# Minibinder mutants against a Paenibacillaceae glycosyltransferase

Target glycosyltransferase: MSSPLVSIIIPFYNDGFVNQAVASALSQTYPNIEIIVVDDGSTVNQHLLDPFRSSIHYVGKANGGTASALNHGIRMSSGEYIAWLSSDDLFYPHKIAGQLGHMLTHGALISATDFDLIGAGGELLQPQLAVKFASAGAFLRALHTFCPINGCTVMMHRSVVGRIGWFNEGLRYTQDYDYWMRTILSGIDFHFVHSPLTAYRWHENSGTSRHLDQVNAEFDAVHSWYANGLNELIARVGG

Starting binder: KKLYLYPWSMTLMIYIKLKRKVKRKGLKKGTREYKVMKKAERIIDKYYRKLNKKDRKELEEFMEYLAERV

Modelled complex:
């Protein structure tokens, strides 16, 4: 009977919801987990994790951004499977068991799930927010325009890191898009689990139009690295 | 064709889904859904006003694209 270890990586920088994220990770029905909180140089809210210190691996590093925190956490982790949990989001109790079960059944190396929208207080605002695609081709074409994969829905087998490498620490905003593109273009199939297994929290600190300009410029640069390869893949899949 | 909308895709999906819910269920101004919808709307409007005519058309087309898929 296979019961692989799953590492839940929680990048943390000053977020006031981090205790709720950790609590949701600890509440998984799947028992063989490790939880790694990577403190990316926080100056506030570290005390919110005091009640959990015996149940998690808490590691600190100098501030370097989300990609650097993810890489640090993965290097510290031992799990055969890796899950990313943003410090302001939640895993539902069946997230790890449900998603891992799908991946084991189908031999998947990487998958994403559906997710819900919750408000700042955790109240459900809207279920099943993920963009839906009728075909693999439609999904691939969307990658020219935006990133339809939310990082807190992703679970991957550790061999993906060995095959395609680490998150690019030079990217501030689009390290997820970059990583998914490298994964897809290497020939690894991205599976989708249709159940909403995570909750995405909406709160006051959404990006401004100034942030949007920087994010879009970075997206454009990353997209330009992969556009030709993506077009070739779309042609092979039948458009 | 470039959509400068990667970080806005979440805000746009939130707006579209909540606008539909508010209309479908007749939700009043005091509800949390209505308040979040209006805040998303305000953020989108600020961005929209900074765009040239071509980019505004692209944003509108992207919103229609998302509306068919969320």

All structures and binding outcomes here are computed predictions, not measurements.

## Mutant 1

Does changing I to R at position 14 and K to Y at position 17 improve the binder's affinity?

Result: No, predicted affinity drops sharply. In the parent, binder I14 lies against target L117 and W202, and binder K17 against target Q126 and L129. The mutant cannot be placed reliably. A charge among hydrophobic side chains may be responsible, but either mutation could contribute.

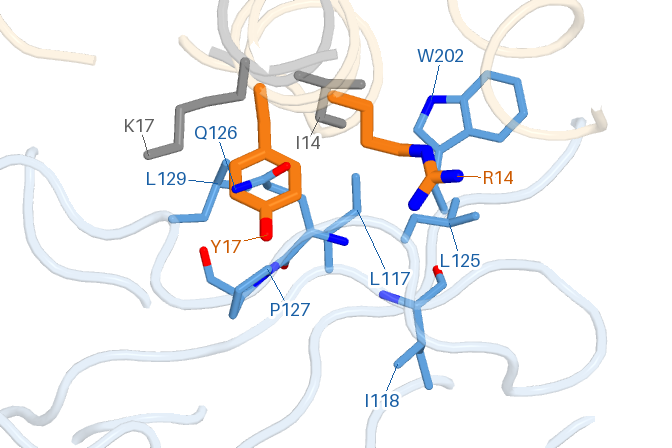
Mutations I14R and K17Y overlaid on the parent's pose, with old side chains gray, new ones orange, and target residues including L117, Q126, L129 and W202 blue. These views use one predicted model apiece and draw its polar contacts as dashes; the discussion ignores those that don't recur across predictions.

## Mutant 2

Is it true that L to F at position 5 leaves binding unaffected?

Result: No, predicted binding rises greatly, and this mutant becomes the parent. Binder L5 only grazes target N216, whereas F5 forms a backbone-to-backbone hydrogen bond with target T145. The ring cannot make that bond itself, so it may help by repositioning the loop. Elsewhere, binder L18 gains contact with target L117.

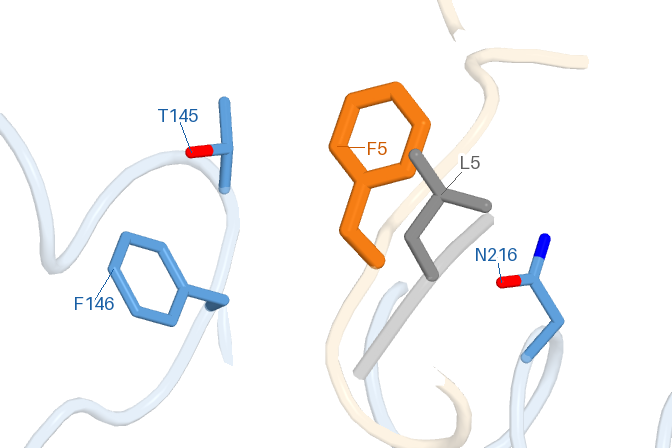
Mutation L5F with target T145, F146 and N216.

## Mutant 3

With K to Q at position 17 and V to W at position 70, does the binder hold on as well as before?

Result: No, it is predicted to hold on far less well. Binder Q17 still meets target L129 but loses lysine's contact with Q126 and hydrogen bond to the Q128 backbone. Binder W70 touches target V131 as valine does, while neighboring binder R69 loses its backbone bond to target K132. Either loss could matter.

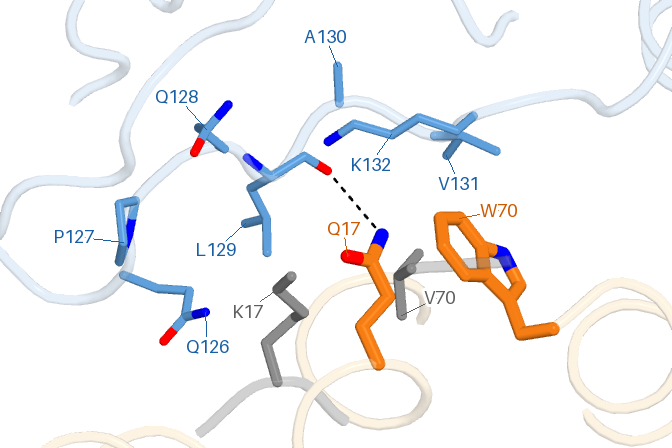
Mutations K17Q and V70W with target Q126, Q128, L129, V131 and K132.

## Mutant 4

Do L to F at position 3 and E to R at position 33 tend to improve or spoil binding?

Result: They spoil predicted binding badly, leaving no dependable bound arrangement. In the parent, binder L3 only brushes target N216, and binder E33 rests on target L125. These modest contacts do not explain so large a loss.

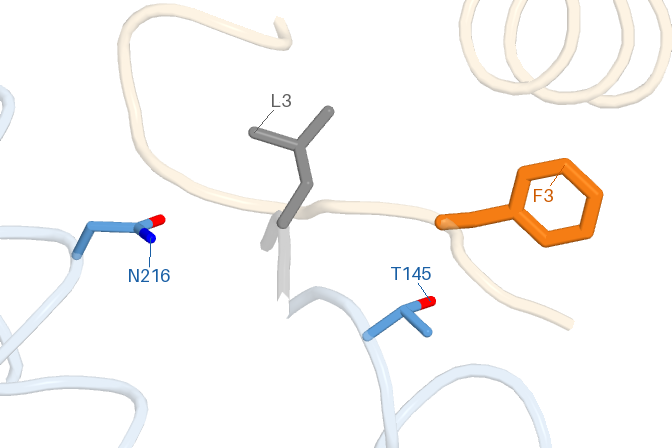
Mutation L3F overlaid on the parent's pose, with target T145 and N216.

## Mutant 5

Do M to G at position 10 and F to A at position 62 reduce affinity?

Result: Yes, modelled affinity falls steeply, and the binder's placement becomes uncertain. The parent's M10 sits against target F115 and Y200, and its F62 against target F146. Both mutations remove hydrophobic bulk facing aromatic rings, and glycine may also loosen the first helix.

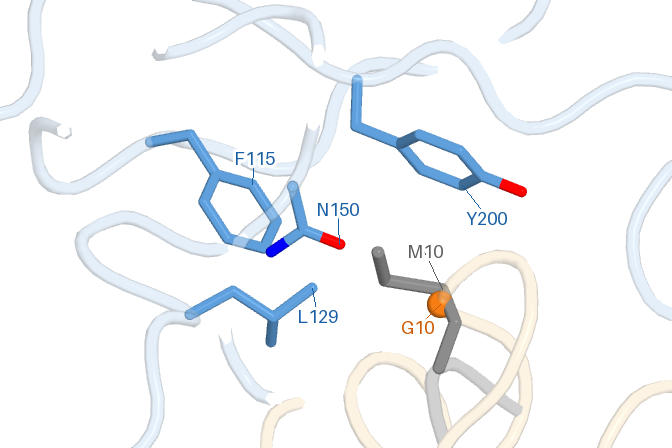
Mutation M10G overlaid on the parent's pose, with target F115 and Y200.

## Mutant 6

After R to P at position 32 and K to S at position 39, does the binder attach better?

Result: Yes, it is predicted to attach better, and both mutations carry forward. Binder P32 touches target E123 without arginine's salt bridge. Binder S39 stays on target W202 but lacks lysine's bond to the E204 backbone. Meanwhile, binder T11 and A40 gain contact with target W202, and binder I14 with target Y200. Smaller side chains may let the helices settle closer.

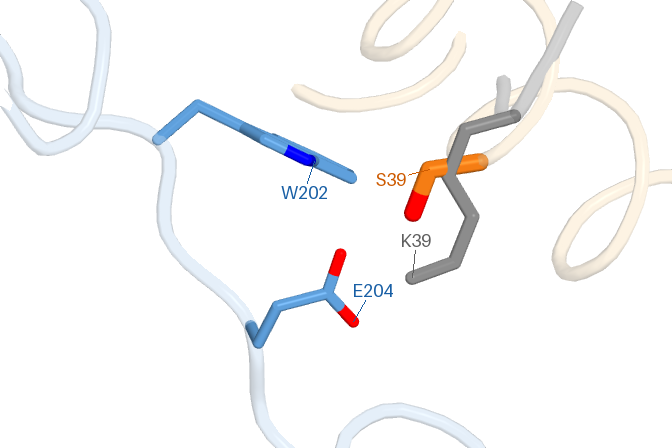
Mutation K39S with target W202 and E204.

## Mutant 7

Do Y to T at position 6 and I to D at position 14 improve affinity?

Result: No, computed affinity drops heavily, and no reliable complex emerges. The parent's Y6 hydrogen-bonds to target D176 and the Y173 backbone, while its I14 nestles among target L117, L129, Y200 and W202. Burying aspartate there is probably costly, although this pair does not separate the effects.

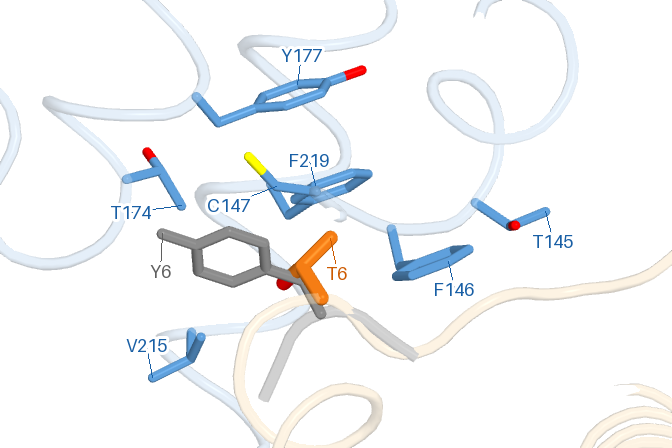
Mutation Y6T overlaid on the parent's pose, with target C147, T174, V215 and F219.

## Mutant 8

Is it true that M to Y at position 10 leaves binding unchanged?

Result: No, predicted binding drops. Binder Y10 keeps methionine's contacts with target F115 and Y200 and adds a hydrogen bond to the N150 backbone. However, binder Y6 loses its bond to target Y173 and its contact with V215. The rigid ring may displace the nearby binder loop where flexible methionine fits.

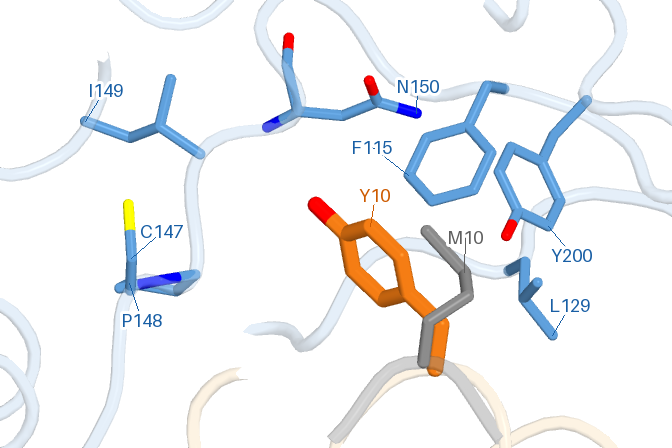
Mutation M10Y with target F115, N150 and Y200.

## Mutant 9

With S to Y at position 9 and Y to I at position 47, does the binder still hold on as well?

Result: Yes, about as well in the prediction, and the parent stays. Binder Y9 retains serine's contact with target F146, reaches V131 and C147, and bonds to the C147 backbone. Binder I47 meets target L212 as tyrosine does. Lost contacts, binder Y4 with target H223 and binder I14 with target Y200, may offset the gains.

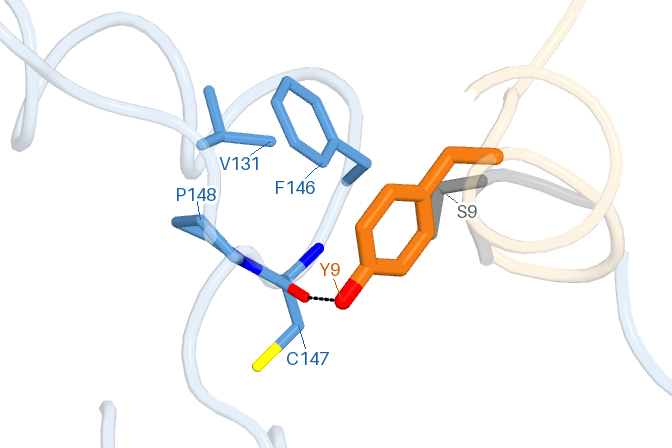
Mutation S9Y with target V131, F146 and C147.

## Mutant 10

Does Y to M at position 65 tend to improve or spoil binding?

Result: It is predicted to do neither and is not kept. Both side chains lean on target F146, suggesting that a long hydrophobic group can replace the ring.

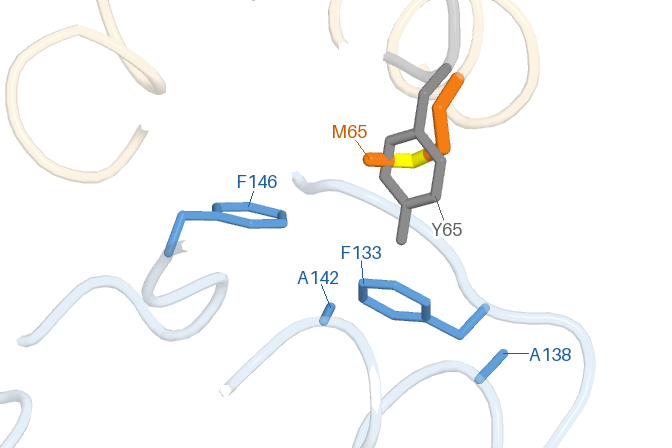
Mutation Y65M with target F133, A142 and F146.

## Mutant 11

Do Y to T at position 6 and P to E at position 7 reduce affinity?

Result: No, predicted affinity seems steady, and the parent stays. Binder T6 gives up tyrosine's hydrogen bonds but bonds to the target C147 backbone and touches F146 and F219. Binder E7 keeps proline's contact with target V215 but loses L212. This tolerance points toward binder D14 as the main problem in mutant 7, unless E7 compensates here.

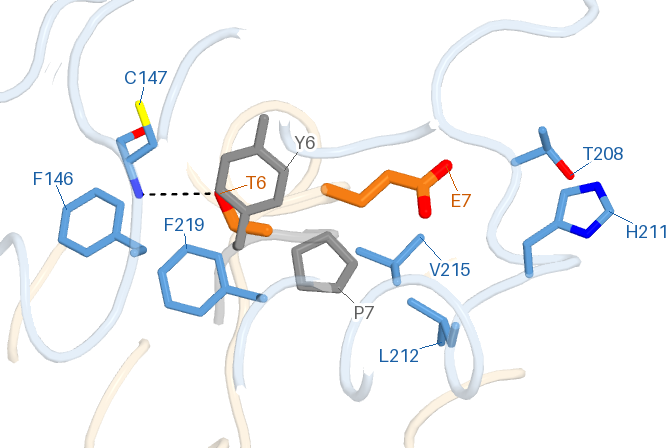
Mutations Y6T and P7E with target F146, C147, L212, V215 and F219.

## Mutant 12

After W to I at position 8 and K to Q at position 46, does the binder attach better?

Result: Yes, modelled attachment improves, making this the parent. Binder W8 rests on target L212 and binder K46 skims target S209, yet neither replacement keeps a consistent target contact. Instead, binder F5 gains packing against target T145, and binder Y6 a backbone bond to it. Removing tryptophan may let the loop seat better, though neither mutation is tested alone.

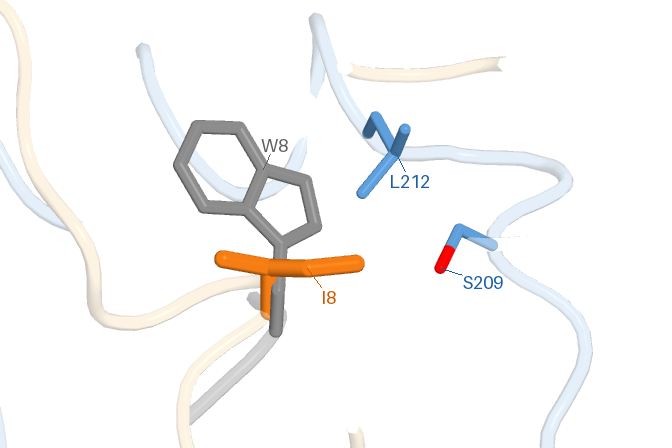
Mutation W8I with target S209 and L212.

## Mutant 13

Does R to I at position 69 improve affinity?

Result: No, computed affinity is about steady, and the parent stays. Binder I69 preserves arginine's contact with target V131 and backbone bond to K132, which needs no charged side chain. New packing on target F133 may balance losses elsewhere, including binder Y65 against target F146.

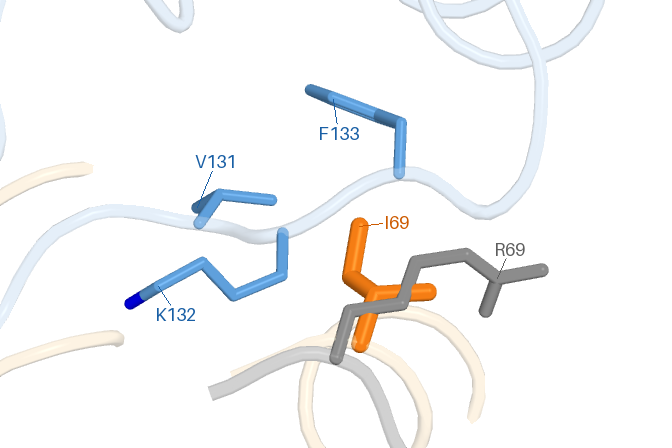
Mutation R69I with target V131, K132 and F133.

## Mutant 14

Is it true that K to R at position 17 and L to D at position 18 leave binding unaffected?

Result: No, predicted binding drops greatly. Binder R17 keeps lysine's contacts and adds hydrogen bonds to target Q126 and P127. Binder D18 also bonds to target Q126, but leucine's packing on target L117 and L125 disappears. The added polar bonds apparently cannot replace that hydrophobic cover, though arginine may share the blame.

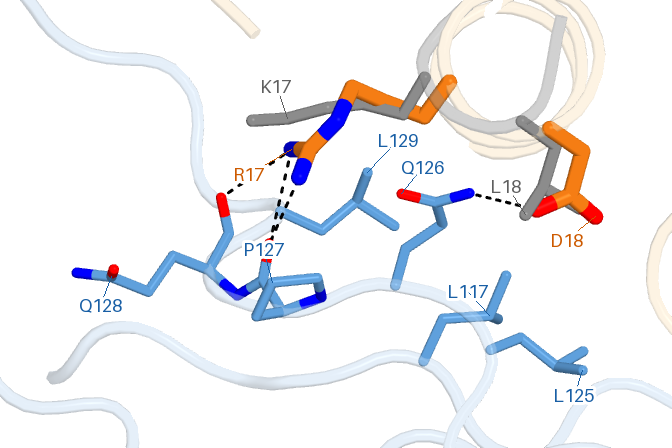
Mutations K17R and L18D with target L117, L125, Q126, P127 and Q128.

## Mutant 15

With A to L at position 40 and Y to V at position 65, does the binder hold on as well as before?

Result: No, it is expected to hold on less well. Binder L40 presses on target W202, which alanine hardly reaches, but binder I14 and I43 lose contact with that ring. Target F146 loses contact with binder positions 65 and 66. Leucine may crowd its neighbors, while valine may lack the reach of tyrosine or methionine.

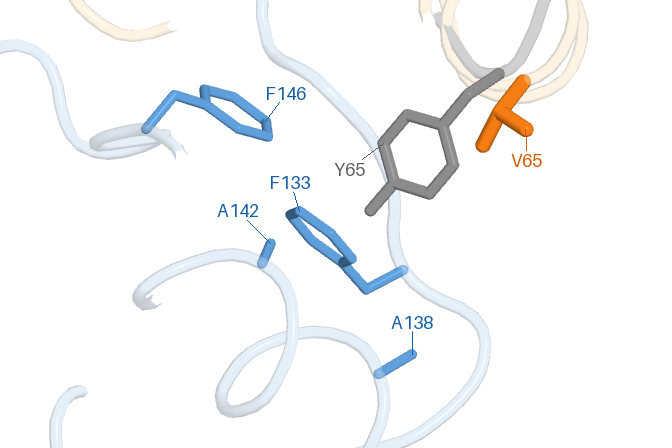
Mutation Y65V with target F133, A142 and F146.

## What this target wants

The best design is mutant 12, predicted to bind far better than the start. It carries L to F at position 5, W to I at 8, R to P at 32, K to S at 39 and K to Q at 46.

Final binder: KKLYFYPISMTLMIYIKLKRKVKRKGLKKGTPEYKVMKSAERIIDQYYRKLNKKDRKELEEFMEYLAERV

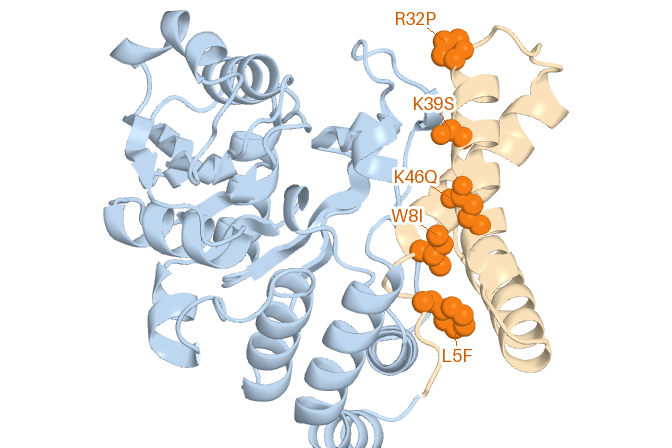
The final complex, with the target pale blue, the binder pale orange, and side chains that differ from the start as orange spheres.

The predictions favor phenylalanine at binder position 5, in a loop whose backbone bonds to target T145. On the first helix, they favor flexible M10 and hydrophobic I14 and L18, covering target F115, L117, L125, Y200 and W202, with binder K17 reaching the target Q128 backbone. Small residues at binder positions 39 and 40 appear to suit target W202, and long or aromatic hydrophobic ones at 62 and 65 suit target F146. Binder P32, S39, I8 and Q46 are supported only as paired mutations, while positions 6, 7, 9, 47 and 69 tolerate some change.

The predictions disfavor tyrosine at binder position 10 and, judging from paired mutations, charge at 14 or 18, loss of bulk at 10, 62 or 65, and F3 combined with R33. Extra hydrogen bonds appear to be a poor trade when they disturb existing hydrophobic packing.